User: My target is a DUF7678 domain-containing protein: MAHVCHRDAKRDATDHGATTMNETHEPFDYDLAAGLRILKVTARPHAPGTWVTGVLDEFRFEALVFAEHADERDQELGESRIAKLWIARRDTKRTVFNWDRGLDIPAASDKTQAVADFLAAGLAEHVFGR
My starting design is an antibody Fv: VH: QVQLQESGPGLVKPSETLSLTCTVSGFSNLGGRNHWVRQAPGKGLEWLGVIRYAGRTYYNTPFTSRLTISVDTSKNQFSLKLSSVTAADTAVYYCARNARFPIAHWGQGTLVTVSS VL: EIVLTQSPDFQSVTPKEKVTITCRASQSGRGEFHWYQQKPDQSPKLLIKHETTLASGIPSRFSGSGSGTDFTLTINSLEAEDAATYYCQQDSYRSITFGQGTKLEIK

Predicted structure:
């Protein structure tokens, strides 16, 4: 992972408090793979798709993943093979992200979005081996 | 804790526009999916359409030319306009919501009669 | 568009008997199936979600099953309070379809 601290050499400690820092969604340096724990993987008995539940740091998630990409791009999150992704905080149980063939609840924080992106990038591959 | 209530005129003249509003309490930003469903007297449930986050709408095919669903987040409301009504549009109209679960939150329903 | 056809349209049933209601979809897809109960003058109530899972607070005498395009709601040992109209529902990401309904009455 690229170092998140920042635009490069621009970490130049200029100490300006530049507004640029306010607007950039500087990548958080999360070790999300280390925080991931898959709790349950359940193939649907009567239809394609596999339910996956797990936790990632302070979040709990549930996802419906498929072995194959959807026929239409808006039927999956990015190119993730995930048709549904729900993320909630473990402590409050509050939903902080819900994507179900379209966005229903946007990510509540930059970290929540990073978790969603991490799962989109690798969860189906983890489940299906490809 | 989430409650939905329909409001609007109970009587609408033929050829006019049926207009209803659903007020949502216990929820602050109308995220998720906001549906209208109707039921003609003695008949089954008929889904009219949905408005999702960022205003994306999907309408049941027979209604695409007459139906508009909109949201007013400042009032925590979403609305139905159905133009050019006839007696066939007489029904109980329900608003309903869901997010990750199937629809489980319904309004009480409001009867709208289309009559001269 | 998906059309859902329920069978039967109407059934008069003796208490304690087993009741089976079927729902057939005109085509299969990535949609999900749910069952609703509606009593007179009431809003619909979710019974079964995702083909087989009981909704919160629903008695265990209700069960759902099915695969492909054929789905079944079963009521084991019917009770008087189960007199209602039952709807299957298919939820695709762009639309929702209800079956035409099955009305159950108690003999």
């Amino acid at each position: 992972m690229a170092h998140v601290c920042h635009r490069d050499a621009k970490r130049d400690a200029t100490d300006h408090g530049a507004t640029t820092m306010n607007e950039t969604h500087e990548p958080f340096d999360y070790d999300l793979a280390a925080g991931l724990r898959i709790l349950k993987v359940t193939a649907r008995p009567h239809a394609p798709g596999t339910w996956v539940t797990g936790v990632l740091d302070e979040f709990r998630f549930e996802a419906l993943v498929f072995a194959e990409h959807a026929d239409e791009r808006d039927q999956e999150l990015g190119e993730s093979r995930i048709a549904k992704l729900w993320i909630a905080r473990r402590d409050t149980k509050r939903t902080v992200f819900n994507w179900d063939r379209g966005l229903d609840i946007p990510a509540a924080s930059d970290k929540t979005q990073a978790v969603a992106d991490f799962l989109a990038a690798g969860l189906a591959e983890h489940v299906f081996g490809r | 804790q989430v409650q939905l209530q329909e409001s609007g005129p109970g009587l609408v003249k033929p050829s006019e526009t049926l207009s209803l509003t659903c007020t949502v309490s216990g929820f602050s930003n109308l995220g998720g999916r906001n549906h209208w469903v109707r039921q003609a007297p003695g008949k089954g449930l008929e889904w009219l359409g949905v408005i999702r986050y960022a205003g994306r709408t999907y309408y049941n095919t027979p209604f695409t030319s007459r139906l508009t669903i909109s949201v007013d987040t400042s009032k925590n409301q979403f609305s139905l306009k159905l133009s050019s009504v006839t007696a066939a549009d007489t029904a109980v109209y329900y608003c309903a919501r869901n997010a990750r679960f199937p629809i489980a939150h319904w309004g009480q329903g409001t009867l709208v009669t289309v009559s001269s | 568009e998906i059309v859902l056809t329920q069978s039967p349209d109407f059934q008069s049933v003796t208490p304690k008997e087993k009741v089976t209601i079927t729902c057939r979809a005109s085509q299969s897809g990535r949609g999900e199936f749910h069952w609703y109960q509606q009593k007179p003058d009431q809003s619909p109530k979710l019974l079964i979600k995702h083909e087989t899972t009981l909704a919160s607070g629903i008695p265990s005498r209700f069960s759902g099953s099915g695969s492909g395009t054929d789905f079944t709601l079963t009521i084991n040992s019917l009770e008087a309070e189960d007199a209602a109209t039952y709807y299957c529902q298919q939820d695709s990401y762009r639309s929702i379809t209800f079956g035409q309904g099955t009305k159950l009455e108690i003999k």
How does it sit on the target?

Expert: Every structure and outcome here is computed, and none comes from an assay. H: and L: mark the binder's heavy and light chains, each numbered sequentially; residues without a prefix are the target's.

The heavy chain holds the stretch from Asp100 to Pro106. H:Arg33 forms salt bridges with Asp100 and Asp104, while H:Arg52 pairs with Asp104 and hydrogen-bonds to the nearby backbone. H:Gly32 bonds backbone to backbone with Asp104, and H:Tyr53 lies against Leu103, Asp104 and Pro106. H:Arg100 reaches Glu62 and Trp86.

In the light chain, L:Arg30 rests on Phe66 and Ala70, L:Glu32 pairs with Lys84, and L:Tyr93 and L:Arg94 meet Glu72 and Asp74. The framework touches His46.

User: I'm thinking about L: glutamate 32 to aspartate. Worth it?

Expert: Not for binding; no change is expected. The shorter acid in CDR-L1 keeps the salt bridge with Lys84 and adds one with Arg101, but it also sits near the negative Asp100. Attraction and repulsion may cancel, and the mutation is not kept.

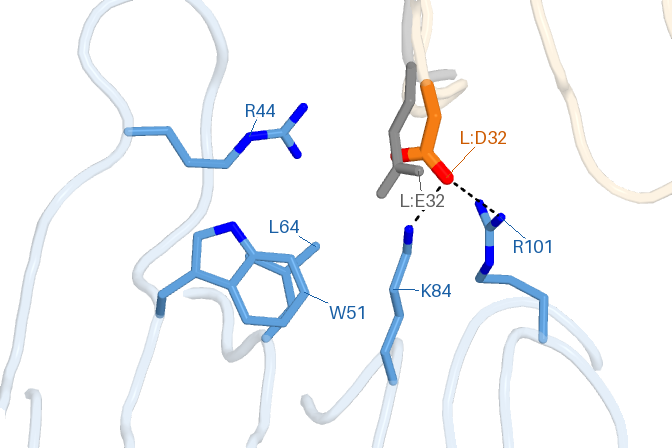
L: glutamate 32 to aspartate, with the old side chain gray, the new one orange, and the target's Arg44, Trp51, Leu64, Lys84 and Arg101 blue. Dashes in these pictures mark polar contacts in a single prediction; the discussion ignores those that don't recur across predictions.

User: Could you say whether H: arginine 33 to histidine is favourable for binding?

Expert: It is predicted to be neutral. In CDR-H1, histidine gives up both salt bridges and a hydrogen bond to the Asp100 backbone, though it still touches Asp100 and hydrogen-bonds to Asp104. It also removes a positive charge from beside Arg101, which, along with new light-chain contacts, may offset the losses. The starting design stays.

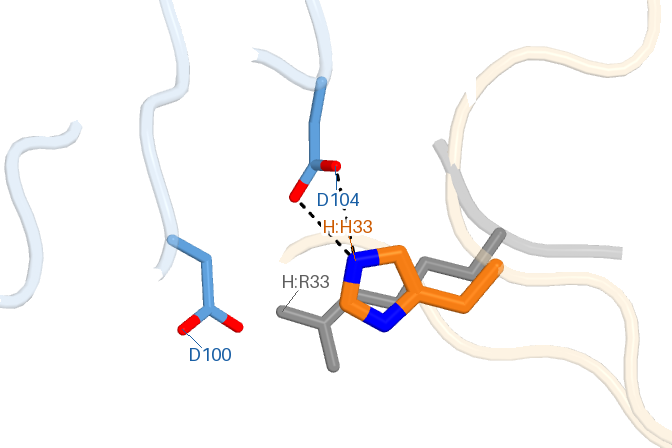
H: arginine 33 to histidine, with Asp100 and Asp104.

User: Would H: glycine 31 to arginine tighten or loosen the grip?

Expert: Neither, according to the prediction. This CDR-H1 glycine only grazes Asp104, whereas arginine lies against Ile105 and Pro106. The added contact brings no evident benefit, so glycine remains.

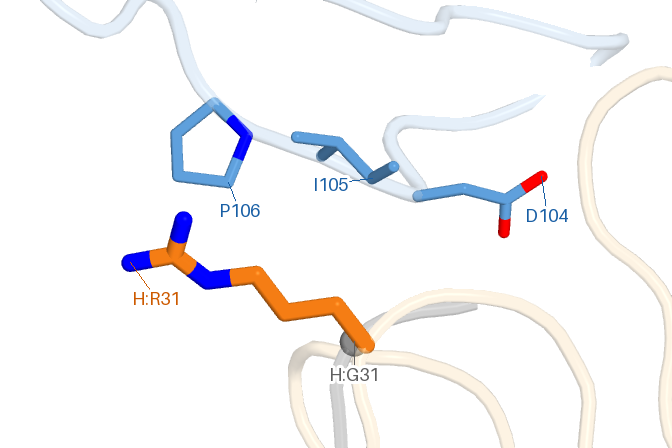
H: glycine 31 to arginine, beside Asp104, Ile105 and Pro106.

User: How does the L: arginine 94 to glutamine mutant stack up against the best design so far?

Expert: Roughly level in predicted binding. The CDR-L3 arginine's salt bridges with Glu72 and Asp74 disappear, and glutamine finds no lasting partner. A new bridge from L:Asp91 to Arg101 may compensate, or the lost pairs may simply contribute little. The mutation is not carried forward.

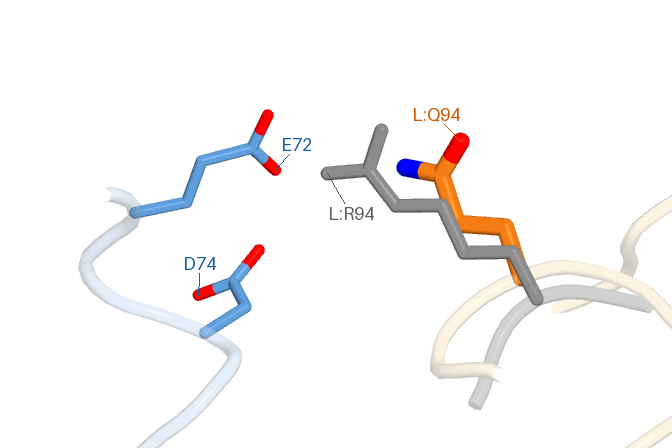
L: arginine 94 to glutamine, with Glu72 and Asp74.

User: Does H: arginine 52 to lysine make this a better binder?

Expert: No, it is predicted to be a worse one. From CDR-H2, arginine hydrogen-bonds to the backbone of Asp100, Arg101 and Gly102 and rests against Gly102. Lysine keeps the Asp104 salt bridge and the Arg101 backbone bond but loses the rest. Elsewhere, the light chain gains some packing, while L:Asp91 comes near the like-charged Asp100. Positive charge alone seems insufficient here, perhaps because lysine lacks arginine's broad, flat end. H:Arg52 stays.

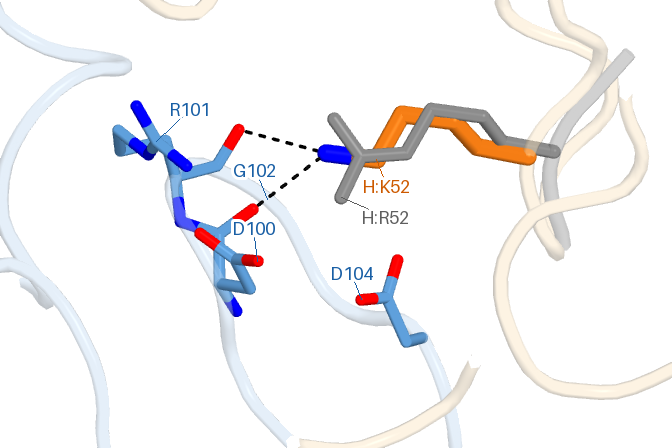
H: arginine 52 to lysine, with Asp100, Arg101, Gly102 and Asp104.

User: Does L: glutamate 51 to leucine hurt binding?

Expert: No, modelled binding is essentially unchanged. The CDR-L2 glutamate has no stable target contact in this design. Leucine settles against His46, but L:Ser67 loses its own contact there, so it may be an even trade. Glutamate is retained.

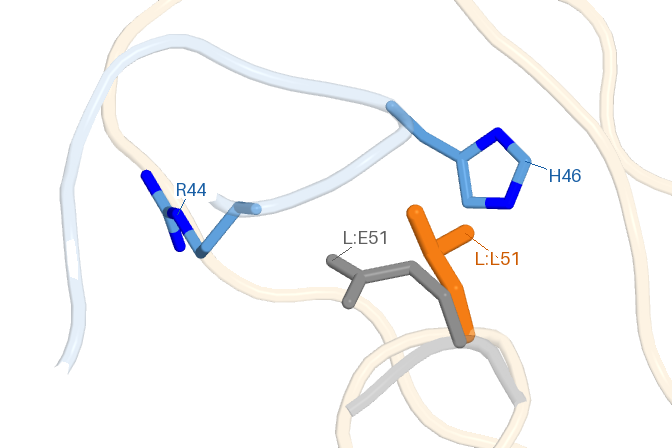
L: glutamate 51 to leucine, near Arg44 and His46.

User: I'm considering H: arginine 52 to tyrosine. Is it worth making?

Expert: Not for binding, which is expected to stay about the same. Tyrosine loses the Asp104 salt bridge and the backbone bonds to Asp100 and Gly102, yet keeps the Arg101 backbone bond and still lies against Gly102. Neighbouring heavy-chain residues lose some contacts as the light chain gains others.

Arginine and tyrosine both cover Gly102, and lysine does not. That suggests a flat group against this glycine matters more than charge. The starting design is still the best design so far.

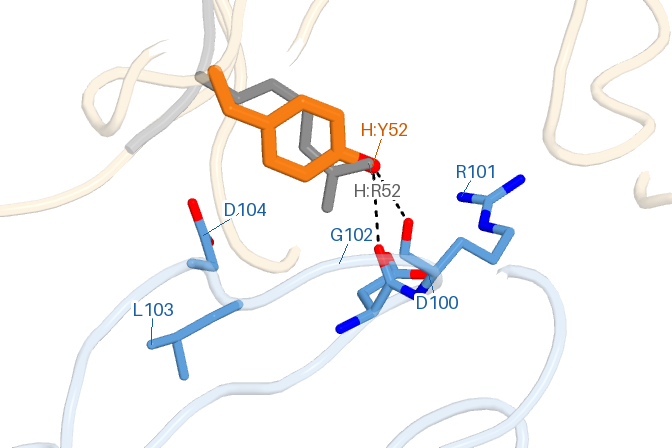
H: arginine 52 to tyrosine, along the stretch from Asp100 to Asp104.

User: Is L: glutamate 51 to alanine a favourable change?

Expert: Neither favourable nor harmful, by the prediction. Alanine touches His46, where glutamate has no steady contact, and L:Glu32 gains packing against Lys84. As with leucine, reaching His46 from here appears to add little, and the mutation is set aside.

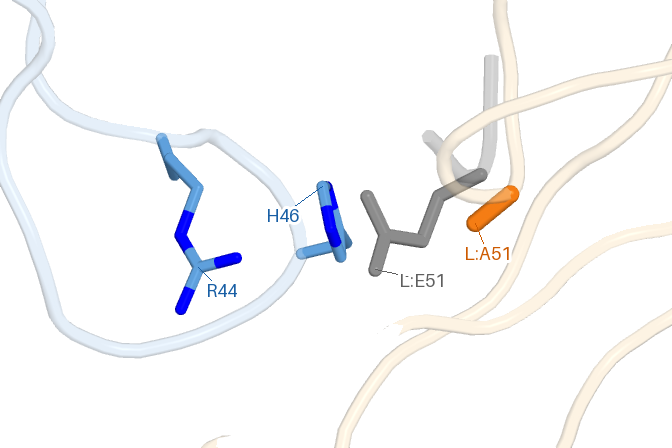
L: glutamate 51 to alanine, near Arg44 and His46.

User: Would H: arginine 100 to lysine tighten or loosen the hold on the target?

Expert: It is predicted to tighten it. In CDR-H3, lysine keeps arginine's salt bridge with Glu62 and its packing against Trp86, though it sits near the positive Arg60. The gains lie elsewhere: the H:Ala99 backbone hydrogen-bonds to Asn98, H:Phe101 meets Trp51, and H:Arg33 packs against Asp104. Meanwhile, L:Arg94 loses both its salt bridges.

The slimmer side chain may let the loop settle closer to the target's strands. This mutant becomes the best design so far, and H:Lys100 is carried forward.

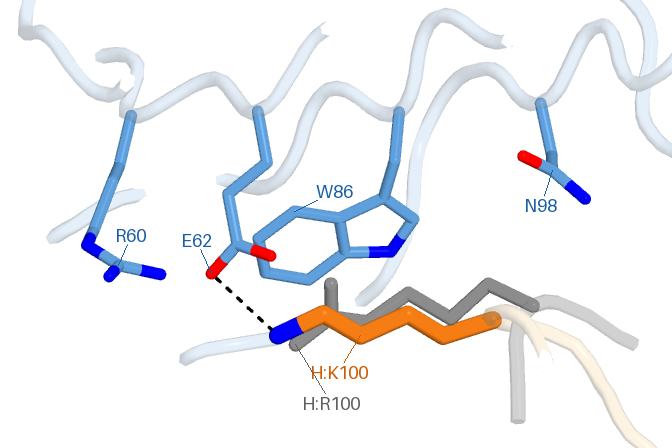
H: arginine 100 to lysine, with Arg60, Glu62, Trp86 and Asn98.

User: How does L: tyrosine 93 to aspartate compare with that design?

Expert: About level in computed binding. The CDR-L3 tyrosine hydrogen-bonds to Asp74 and leans on Asp74 and Gln75. Aspartate instead bonds to Gln75 and touches Gln75 and Arg101, placing a negative charge near Glu72 and Asp74. L:Asp91 also nears Asp100, but L:Arg94 regains its Asp74 bridge, which may help balance the repulsion. Tyrosine stays.

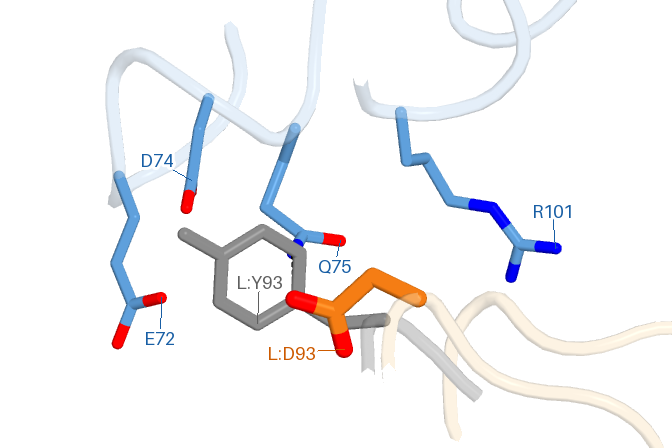
L: tyrosine 93 to aspartate, with Glu72, Asp74, Gln75 and Arg101.

User: Does L: tyrosine 93 to arginine make it a better binder?

Expert: No, it is predicted to be much the same. Arginine replaces tyrosine's hydrogen bond with salt bridges to Glu72 and Asp74, and rests against Asp74 and Arg101. L:Asp91 again approaches Asp100. Since opposite charges fare alike here, this acidic patch seems to reward charge matching very little. The mutation is not kept.

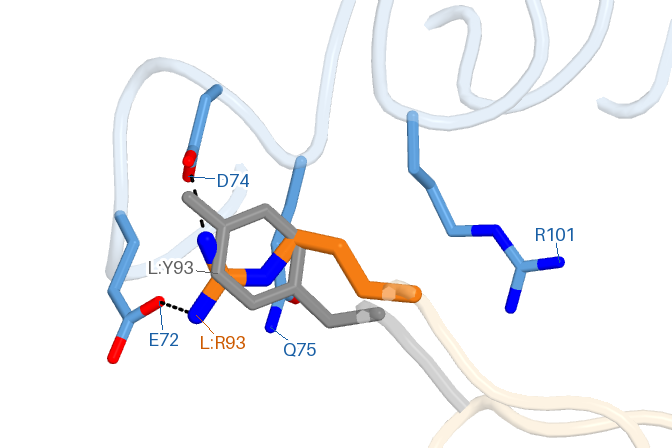
L: tyrosine 93 to arginine, with Glu72, Asp74, Gln75 and Arg101.

User: Does H: glycine 31 to isoleucine hurt binding?

Expert: No, predicted binding hardly moves. Glycine just brushes Asp104 and Ile105, while isoleucine makes a hydrophobic contact with Ile105. As with arginine, there seems to be room for bulk but no reward for it, so glycine remains.

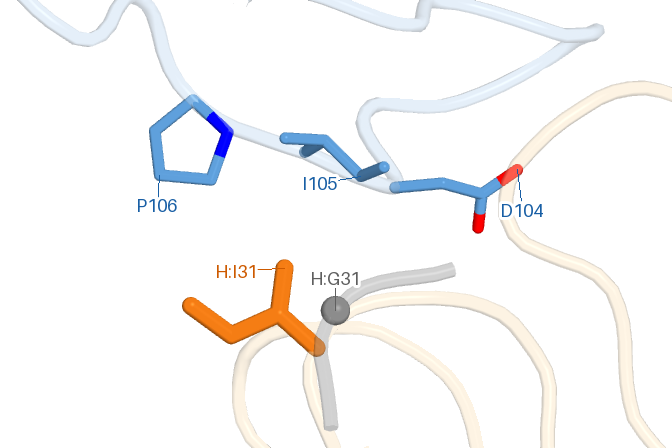
H: glycine 31 to isoleucine, beside Asp104, Ile105 and Pro106.

User: What about H: arginine 33 to lysine? Worth it?

Expert: Probably, yes. A gain in binding is predicted. Lysine keeps the salt bridges with Asp100 and Asp104 and the packing against Asp104. It gives up arginine's packing and backbone bond at Asp100, but also ends the close approach to the positive Arg101. H:Phe101 gains contact with Asn98.

Histidine, in the starting design, also avoids Arg101 but sacrifices the bridges. Lysine may therefore help by keeping the attraction while easing the repulsion. H:Lys33 joins H:Lys100 in the best design so far.

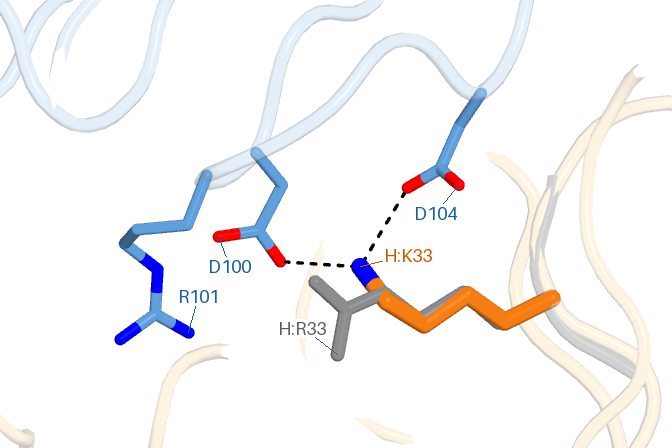
H: arginine 33 to lysine, with Asp100, Arg101 and Asp104.

User: Could you say whether L: glycine 31 to alanine favours binding?

Expert: The predicted effect is neutral. Either residue bonds to Arg44 through its CDR-L1 backbone. Around it, L:Arg30 and L:Glu32 gain polar contacts with Arg101, while L:Glu32 lets go of Trp51 and L:Asp91 loses its bridge to Lys84. These shifts appear to balance, and glycine is retained.

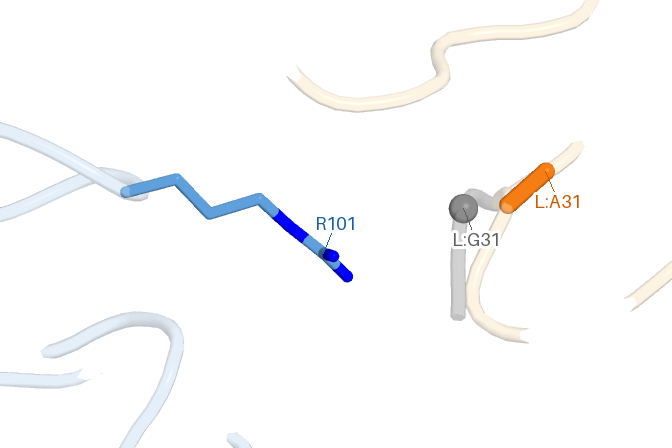
L: glycine 31 to alanine, with Arg101.

User: Which design is best overall?

Expert: The one combining H: arginine 100 to lysine with H: arginine 33 to lysine. It is predicted to bind far better than the starting design, and its interface is modelled with confidence.

Its sequence is: VH: QVQLQESGPGLVKPSETLSLTCTVSGFSNLGGKNHWVRQAPGKGLEWLGVIRYAGRTYYNTPFTSRLTISVDTSKNQFSLKLSSVTAADTAVYYCARNAKFPIAHWGQGTLVTVSS VL: EIVLTQSPDFQSVTPKEKVTITCRASQSGRGEFHWYQQKPDQSPKLLIKHETTLASGIPSRFSGSGSGTDFTLTINSLEAEDAATYYCQQDSYRSITFGQGTKLEIK

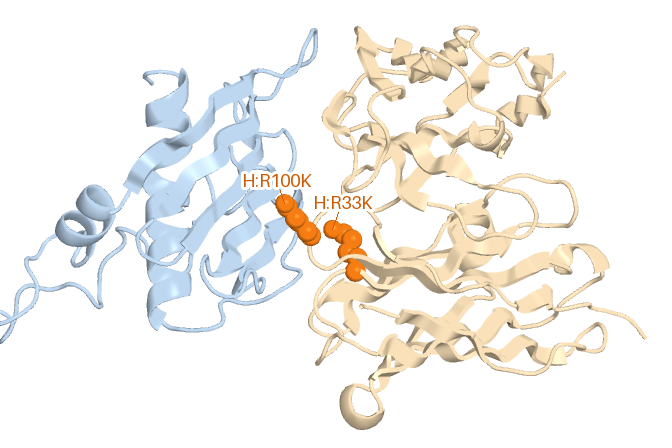
The whole final complex, with the target pale blue, the binder pale orange, and the side chains that differ from the start as orange spheres.

User: What does this target want from a binder?

Expert: The predictions favour well-placed heavy-chain side chains at the sites that respond to mutation. H:Lys33 pairs with Asp100 and Asp104 without crowding Arg101. H:Lys100 meets Glu62 and Trp86, with the aromatic H:Phe101 beside it on the strands around Trp51, Trp86 and Asn98. H:Arg52 lies against Gly102, where a flat side chain seems needed and tyrosine does about as well.

H:Gly32, H:Tyr53 and L:Arg30 also sit in the interface, though, like H:Phe101, they are untested by mutation. Opposite Lys84, L:Glu32 or an aspartate serves equally. Extra bulk at H:Gly31 or L:Gly31, hydrophobic replacements for L:Glu51, and charge changes facing Glu72 and Asp74 bring no predicted gain.

The predictions argue against lysine in place of H:Arg52, and so against treating arginine and lysine as interchangeable. They favour lysine where it preserves the salt bridges and the surrounding packing, and a broader, flat group where the side chain lies along the target's backbone.